Lecture notes: a minibinder against an Rgg-type regulator from Enterococcus durans

The target is the HTH-type transcriptional regulator Rgg C-terminal domain-containing protein from Enterococcus durans, and the sequence used here may be one domain of it. Rgg-family proteins control gene expression in Gram-positive bacteria, often in response to small peptides. The binder is a 63-residue minibinder. Structures and outcomes here are all computed: each statement about binding comes from a structure prediction model, and none from a laboratory test.

Target sequence: MHASYVLIRKRENDAIQVDSIGAQKIIKDYLDSIENWGRFELSIFINTLFCFSDEYIFDHSKRSVKKMKTYVDDLYFNRDMASFLINGTQLAFERDSTELFTYFFRELKQFSDKFNSTDAKIAWKVFSFLSTDDIHDQQKKAELFFALHFWEKDNYVRYVEEKINLLG

Starting binder sequence: ERSFIERFLEELTAFIERGLELRERREEEDDDDDDREELEEELEDLEGELFDFLDDFFFFPFS

The two are predicted to dock like this:
């Protein structure tokens, strides 16, 4: 599972080209045409946040959270909410968007604590390390990598290594 | 050639187009509860296919 939304963000910074822009427009036009989103629309939105401006994401975030809370199956709620908050935190980090990151990073922590979500907790610790002075702390780096290896989060290991190397 | 992200978006728009087609058929099937139940089941199946597709792209912070 190595799809990289980070690569799409870098291409956005490099003036994203024809086929990607066409598909992004189709997705946005579809979502805009639906007044009352169901889980189908939410799943699209959550997994295509990179297609949207910070303003669009902010405008739809509270409604999306409210709709997910109406799910009958709590496993669907926990899964979709974790995905939303993790994907949003990563996108905000990659965009260097302080306002978006503050929102998603805080919400990710609150969710991870309230629902005891291991995936959300691991993601929060990764972005806490990357976004603070902890990234320069060799003991905290060793502790993070030990935990990521222990939980076999190879994708996070590679991501954190890459970000540390960009600082070198 | 098409990048991984272009393939992801293309498949996602195909799900959108299939969903629109099924919803249009449902609106046209106005006379039989059994036909409507079959279309609703097809929509539920389509949602499940979308979730399975998206699950392959979940949990990946990469650059």
């Amino acid at each position: 599972m190595h799809a990289s939304y980070v690569l799409i963000r870098k291409r956005e910074n490099d003036a994203i080209q024809v086929d990607s822009i066409g598909a992004q427009k189709i997705i946005k036009d579809y979502l805009d045409s639906i007044e009352n989103w169901g889980r189908f629309e939410l799943s699209i939105f959550i997994n295509t946040l990179f297609c949207f401006s910070d303003e669009y994401i902010f405008d739809h975030s509270k409604r999306s959270v409210k709709k997910m809370k109406t799910y009958v199956d709590d496993l669907y709620f926990n899964r979709d909410m974790a995905s939303f908050l993790i994907n949003g935190t990563q996108l905000a980090f990659e965009r260097d968007s302080t306002e978006l990151f503050t929102y998603f990073f805080r919400e990710l922590k609150q969710f991870s604590d309230k629902f005891n979500s291991t995936d959300a907790k691991i993601a929060w610790k990764v972005f806490s390390f990357l976004s603070t002075d902890d990234i320069h702390d060799q003991q905290k780096k060793a502790e993070l990598f030990f935990a990521l290896h222990f939980w076999e989060k190879d994708n996070y290991v590679r991501y954190v290594e890459e970000k540390i190397n960009l600082l070198g | 050639e098409r990048s991984f992200i272009e393939r992801f978006l293309e498949e996602l728009t195909a799900f959108i187009e299939r969903g629109l087609e099924l919803r249009e058929r449902r609106e046209e099937e106005d006379d039989d509860d059994d036909d409507r139940e079959e279309l609703e089941e097809e929509l539920e199946d389509l949602e499940g296919e979308l979730f399975d597709f998206l699950d392959d792209f979940f949990f990946f912070p990469f650059s």

The site on the target is built mostly from helices. Its middle is greasy, with A23, I26, I27, I44, F50 and C51 of the target close together. Its rim is polar or charged: D19, Y30, R39, E41, S43, N47 and R79. The starting binder answers with two helices and a phenylalanine-rich tail. In binder helix 1, I5, L9, L12, T13, I16 and L20 face the target, and R23 pairs with target E41. In binder helix 2, L46, L50, F51 and L54 lie along target F40, S43, I44 and N47, while D55 meets target R79. Each variant below is compared with the best design so far, called the baseline.

1. The first edit is D to N at position 55, in binder helix 2. In the baseline, D55 forms a salt bridge with target R79. Computed for D55N: essentially unaltered binding to the target, so the baseline stays. N55 only grazes R79. Asparagine has no charge, so the salt bridge must go; that its loss costs so little suggests this rim contact contributes little to the prediction.

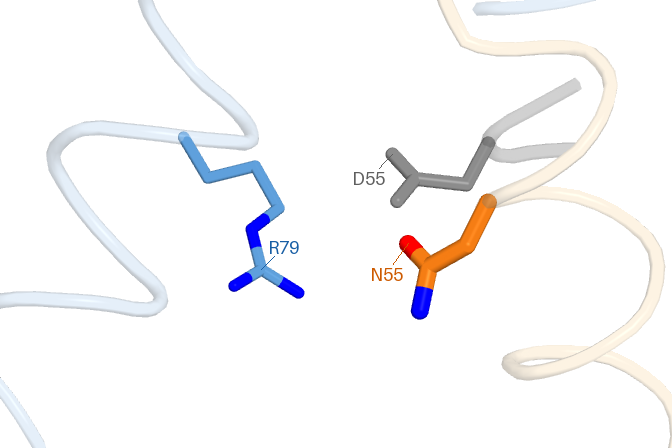
Close-up of D55N with target R79; the old side chain is gray, the new one orange and the target's residue blue. Only one of the repeated predictions is pictured each time, with dashes for its possible hydrogen bonds; the text follows the consensus of the predictions, so the two can differ.

2. This variant carries three edits: E to S at position 6, F to L at position 15 and F to I at position 62. E6 sits beside target D19, a like charge; F15 grazes target F40; F62, in the tail, lightly meets Q90, N155 and Y159. With the starting design as the baseline, the trio is predicted to keep affinity about where it was, and is not carried forward. S6 now hydrogen-bonds to D19, L15 has no lasting contact, and I62 nestles against Q90, N155, Y156 and Y159. L46 loses F40. Gains and losses may offset each other, but the edits cannot be separated.

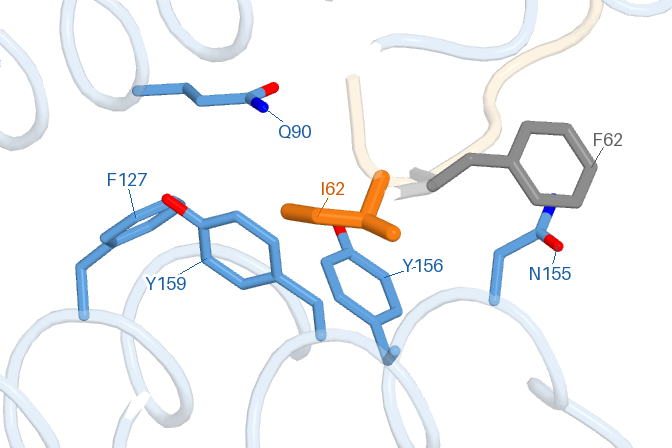
Close-up of F62I, with the old binder laid onto the new pose, beside target Q90, F127, N155, Y156 and Y159.

3. The edit is F to M at position 8 in helix 1, where F8 lightly touches target N47 and T48. The binder bearing M8 is predicted to stick to the target about as well as the baseline, which stays. M8 reaches F50 instead, while L12 lets go of I44. One apolar side chain replaces another, which probably explains the small effect.

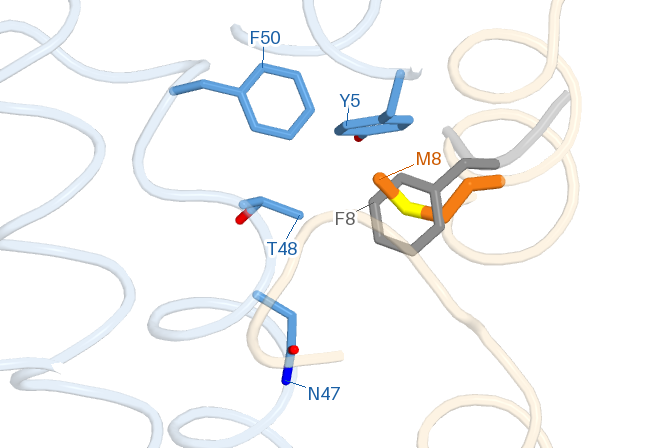
Close-up of F8M with target Y5, N47, T48 and F50.

4. Three edits come together: E to K at position 6, F to Y at position 58 and F to L at position 59. E6 is again the residue near target D19, F58 rests on S83 and F59 on D119. Log entry for this variant: binder likely on par with the baseline, as modelled, and the baseline stays. K6 has only slight contact with V18 and D19, despite the opposite charge now facing D19. Y58 lies against N47 and S83 and hydrogen-bonds to S83, and L59 just reaches I8 and N87. None of these changes registers clearly, alone or in sum.

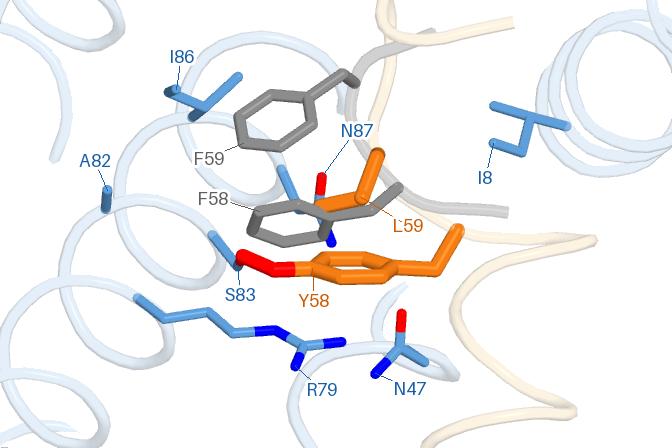
Close-up of F58Y and F59L with target I8, N47, R79, A82, S83, I86 and N87.

5. The edit is L to V at position 54 in helix 2, where L54 lies against target S43 and N47. Evaluated by the model, this binder is predicted to bind more strongly than the baseline. V54 is carried forward. It keeps N47 but gives up S43, so the gain does not come from a larger contact. Valine is smaller, and the leucine may have been slightly too bulky here.

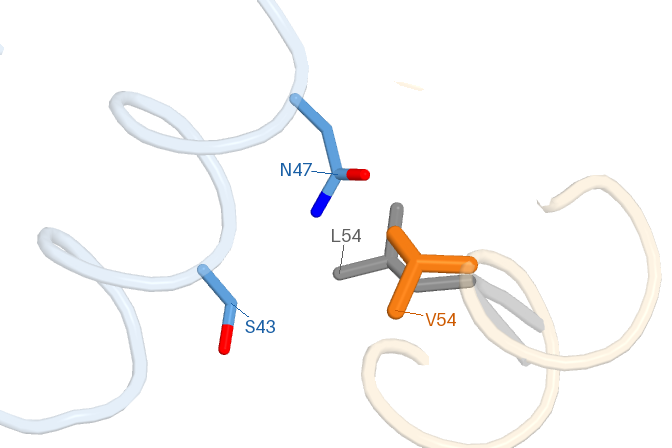
Close-up of L54V with target S43 and N47.

6. The edit is L to I at position 20 in helix 1, where L20 sits on target Y30. Computed for L20I: about unaltered binding to the target, and L20 stays in the baseline. I20 still covers Y30. Around it, L9 gains I27 and C51 and T13 gains I27, while R23 loses both its hydrogen bond to Y30 and its salt bridge with E41. The two side chains are equal in size and greasiness, which fits a small net effect.

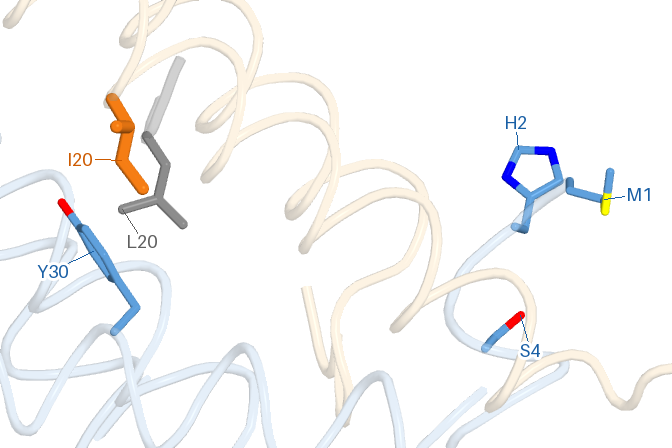
Close-up of L20I with target M1, H2, S4 and Y30.

7. The edits are R to V at position 2, L to F at position 9 and V to Y at position 54. In the baseline, R2 lies against target I16, L9 against F50 and V54 against N47. With the V54 design as the baseline, this trio is predicted to lower affinity for the target, and it is dropped. V2 touches nothing steadily. F9 spreads over S20, A23, Q24, I27, F50 and C51, and Y54 over N47, F50 and N87. Meanwhile T13 loses A23 and I26, and I16 loses I27. The larger aromatic rings may push their neighbors out of place, though no single edit can be blamed.

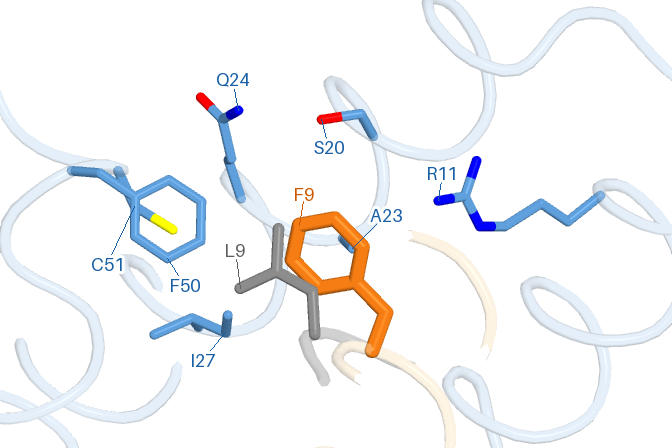
Close-up of L9F with target R11, S20, A23, Q24, I27, F50 and C51.

8. The edit is A to N at position 14 in helix 1. A14 has no steady contact with the target. The binder bearing N14 is predicted to stick to the target better than the baseline, so N14 is carried forward. N14 has no steady contact either. Elsewhere L9 gains I27 and R23 loses its salt bridge with E41. The contacts do not explain this result.

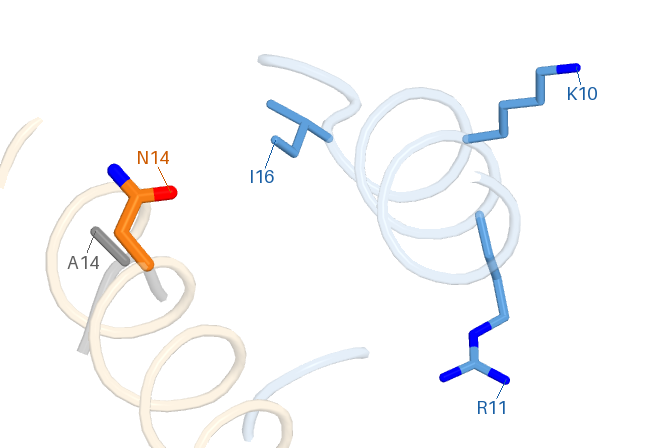
Close-up of A14N with target K10, R11 and I16.

9. The edits are E to A at position 10, I to L at position 16 and E to H at position 17. E10 just meets target V18 and A23, I16 sits among I27, Y30 and I44, and E17 touches nothing steadily. Log entry for this variant: binder likely far looser than the baseline, by prediction, and the trio is dropped. A10 makes no contact. L16 keeps its old partners and adds I26, and H17 lies on S4, L7 and I8, with its side chain hydrogen-bonded to the backbone of S4. L9 loses I27 and T13 loses A23. With so many contacts kept or gained, the interface does not account for so large a drop.

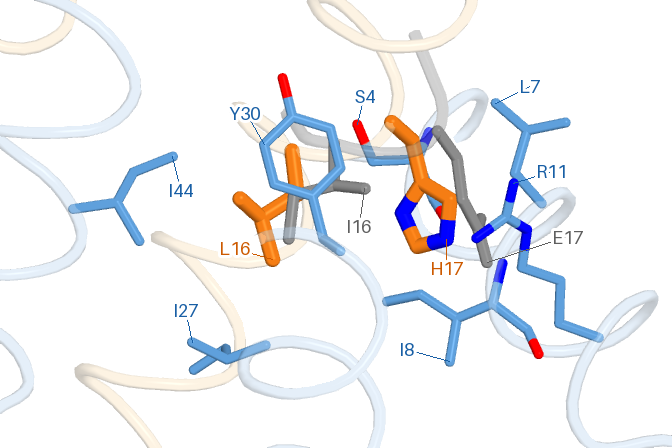
Close-up of I16L and E17H with target S4, L7, I8, R11, I27, Y30 and I44.

10. The edit is L to H at position 50 in helix 2, where L50 lies against target F40 and I44. Evaluated alone, this binder is predicted to bind more weakly than the baseline, which keeps L50. H50 still touches F40 and gains a hydrogen bond to S43, but it loses I44. Histidine is more polar than leucine, and the new hydrogen bond probably does not repay the lost greasy contact.

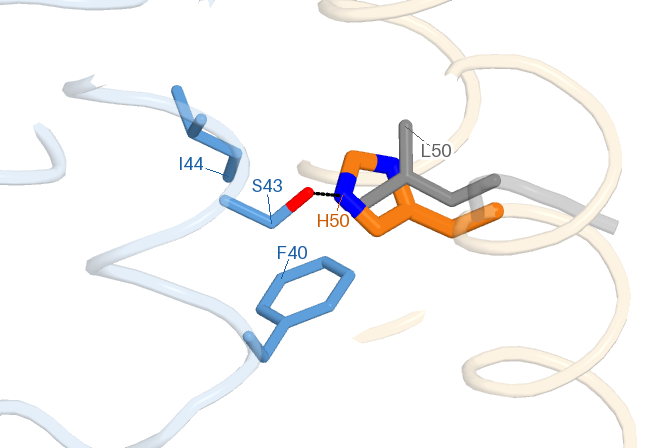
Close-up of L50H with target F40, S43 and I44.

11. The edit is F to G at position 59 in the tail, where F59 rests on target Q90 and Y156. Computed for F59G: weaker binding to the target, so F59 stays. G59 only skims H2. Glycine has no side chain to cover the surface, and that is the likely cost. It comes even though L12 gains I44, F15 gains F40 and R23 regains its salt bridge with E41.

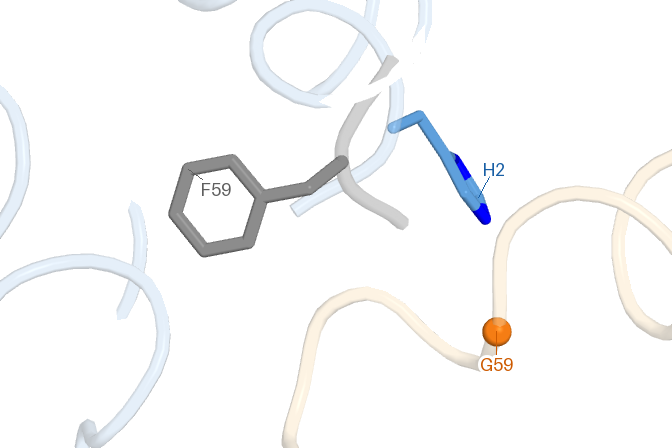
Close-up of F59G, with the old binder laid onto the new pose, beside target H2.

12. The edit is F to G at position 58, next door in the tail. F58 only brushes target N87 and D119. With the N14 design as the baseline, F58G is predicted to keep affinity about level, and F58 stays. G58 touches nothing. Little contact existed to lose, which fits the result.

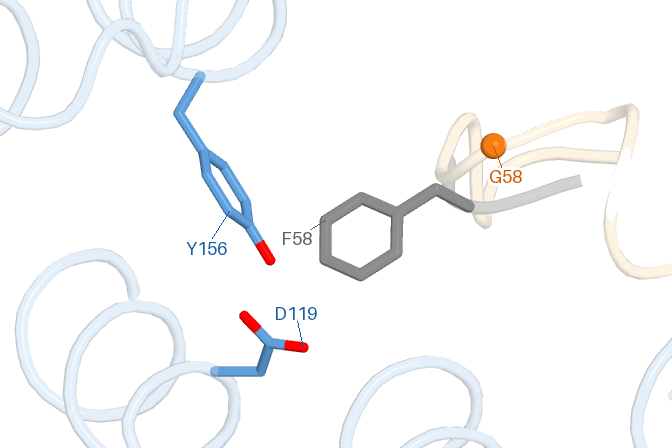
Close-up of F58G with target D119 and Y156.

13. The edits are R to Y at position 2, E to N at position 6 and R to W at position 25. R2 lightly meets target V18, E6 lies against S20, and R25 has no steady contact. The binder bearing all three is predicted to stick to the target worse than the baseline, and they are dropped. Y2 merely skims Q17 and V18, N6 stays on S20, and W25 touches nothing. L50 gains S43 while L9 loses I27. The contacts change little and do not show which edit matters.

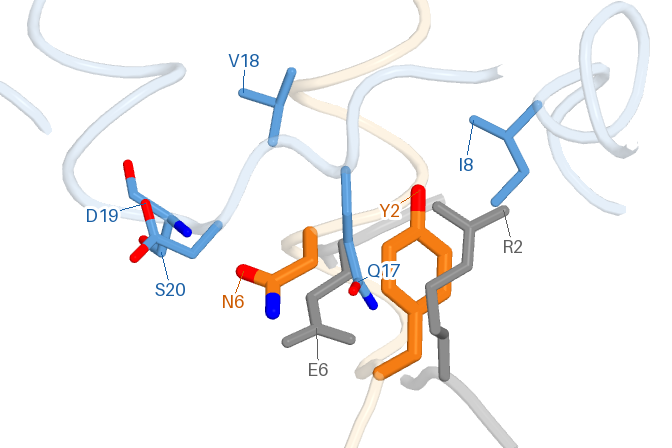
Close-up of R2Y and E6N with target I8, Q17, V18, D19 and S20.

14. The edits are L to P at position 12, F to I at position 15 and F to Y at position 57. L12 lies against target I27, F15 grazes F40, and F57 rests on N47. Log entry for this variant: binder likely far looser than the baseline, as predicted, and the trio is dropped. The model finds no placement it trusts, so there are no new contacts to read. Proline disrupts helices, and position 12 is inside helix 1, so it is a natural suspect, though not an isolated one.

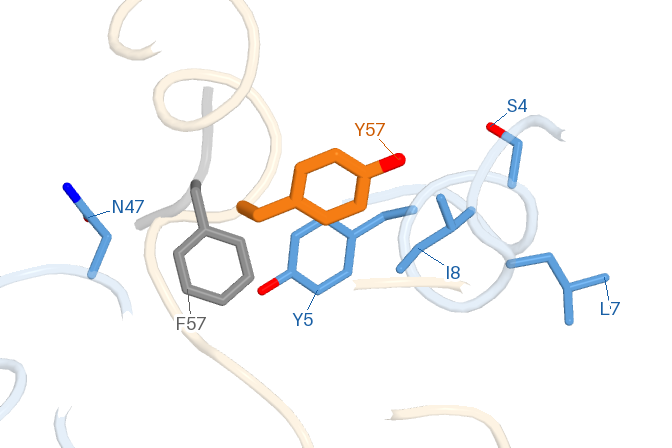
Close-up of F57Y with target S4, Y5, L7, I8 and N47.

15. The edits are L to I at position 12, T to V at position 13 and G to E at position 19, all in helix 1. L12 lies against target I27, T13 against A23, I26 and I27, and G19 touches nothing steadily. Evaluated together, these edits give a binder predicted to bind more strongly than the baseline, and all three are carried forward. I12 now reaches I27, I44 and T48. V13 keeps the contacts of T13 with a less polar side chain. E19 lies on F40, though near the like charge of E41, and R23 regains its salt bridge with E41. A greasier fit at 12 and 13 may help, but the three edits are not separated.

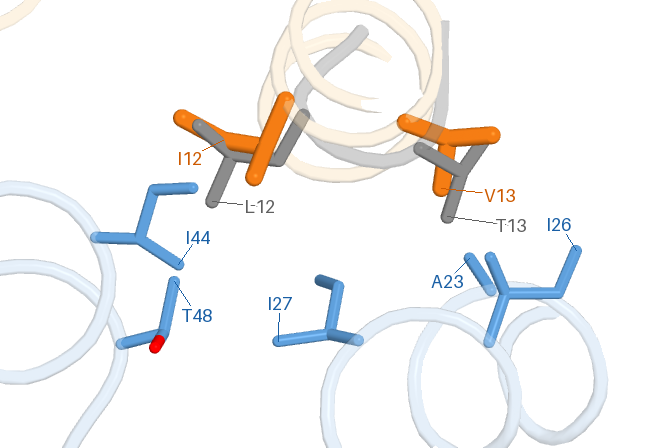
Close-up of T13V and L12I with target A23, I26, I27, I44 and T48.

16. The edit is S to R at position 63, the last residue of the tail, where S63 lightly touches target R9. Computed for S63R: about unaltered binding to the target, and S63 stays. R63 forms a salt bridge with E162. One added charge pair at the chain's end does not seem to count for much.

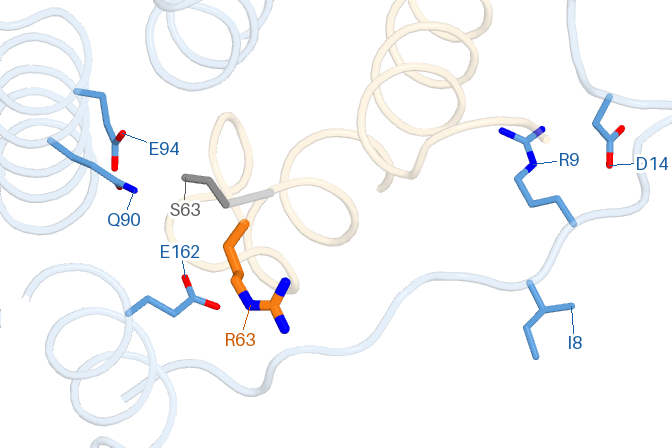
Close-up of S63R with target I8, R9, D14, Q90, E94 and E162.

17. The edits are E to Q at position 10, F to Y at position 60 and S to R at position 63. E10 has no steady contact, F60 just meets target Q90 and N155, and S63 grazes R9. With the I12, V13 and E19 design as the baseline, the trio is predicted to keep affinity about the same, and is not adopted. The Q10 side chain hydrogen-bonds to the backbone of I16 and V18, while Y60 and R63 touch nothing steadily. This time R63 finds no salt bridge, so that contact looks unreliable.

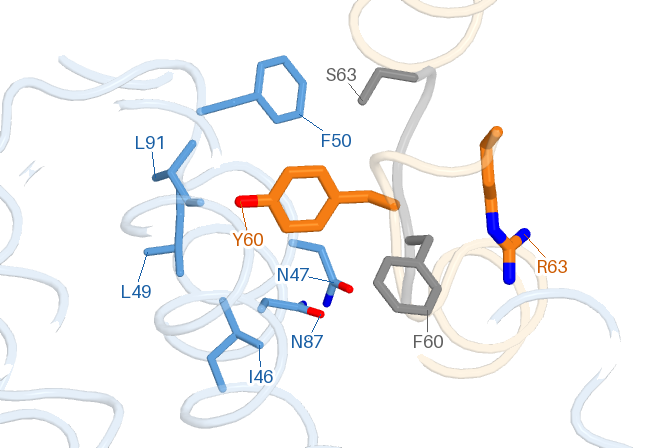
Close-up of F60Y and S63R, with the old binder laid onto the new pose, beside target I46, N47, L49, F50, N87 and L91.

18. The edit is E to F at position 17 in helix 1, where E17 has no steady contact. The binder bearing F17 is predicted to stick to the target about as well as the baseline, and E17 stays. F17 lies on R9, I16 and I26, and the N14 side chain hydrogen-bonds to the backbone of I16. More contact brings no clear predicted gain, and the contacts do not say why.

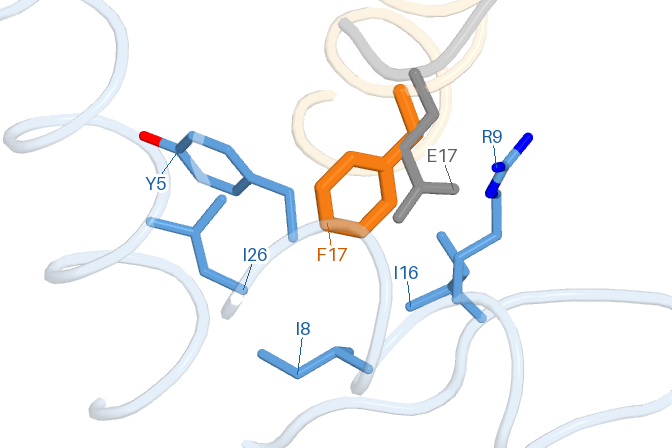
Close-up of E17F with target Y5, I8, R9, I16 and I26.

The overall best is therefore the variant from paragraph 15. It differs from the starting design by L12I, T13V, A14N, G19E and L54V, and is predicted to bind far better than that start, with a confidently modelled interface.

Best binder sequence: ERSFIERFLEEIVNFIERELELRERREEEDDDDDDREELEEELEDLEGELFDFVDDFFFFPFS

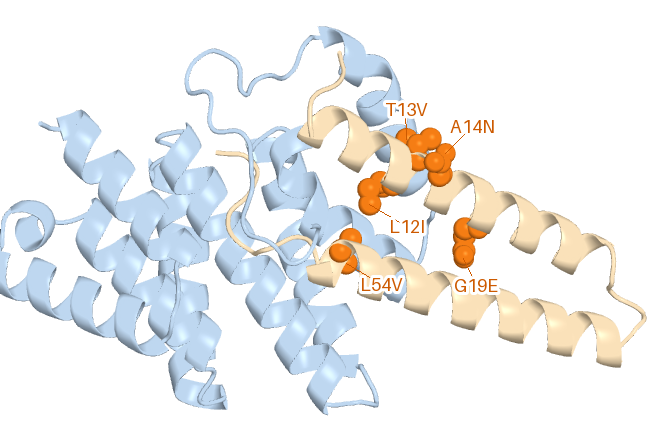
The whole final complex, with the target pale blue, the binder pale orange and the side chains that differ from the start as orange spheres.

What does this target want from a binder? The predictions favor a greasy stripe along helix 1, with L9, I12, V13 and I16 over target A23, I26, I27, I44 and F50, and L20 on Y30. Isoleucine at 12 and valine at 13 belong to an improved trio, so their separate worth is unknown. Proline at 12 and phenylalanine at 9 appear only in losing trios, which is reason for caution, not proof. In helix 2, position 50 wants an apolar side chain such as leucine against F40 and I44, since histidine alone is predicted to weaken binding. Position 54 favors compact valine over leucine; tyrosine there appears only in a losing trio. In the tail, position 59 needs a real side chain: glycine costs predicted affinity, while leucine is tolerated alongside other edits. Position 58 is far more forgiving.

The charged rim seems to matter less. Losing the D55 salt bridge with R79, or adding one from R63 to E162, changes little in the predictions. Asparagine at 14 helps for reasons the contacts do not show. The predictions thus favor keeping the greasy core well fitted, avoiding polar side chains at position 50, and not judging a design by its number of contacts alone.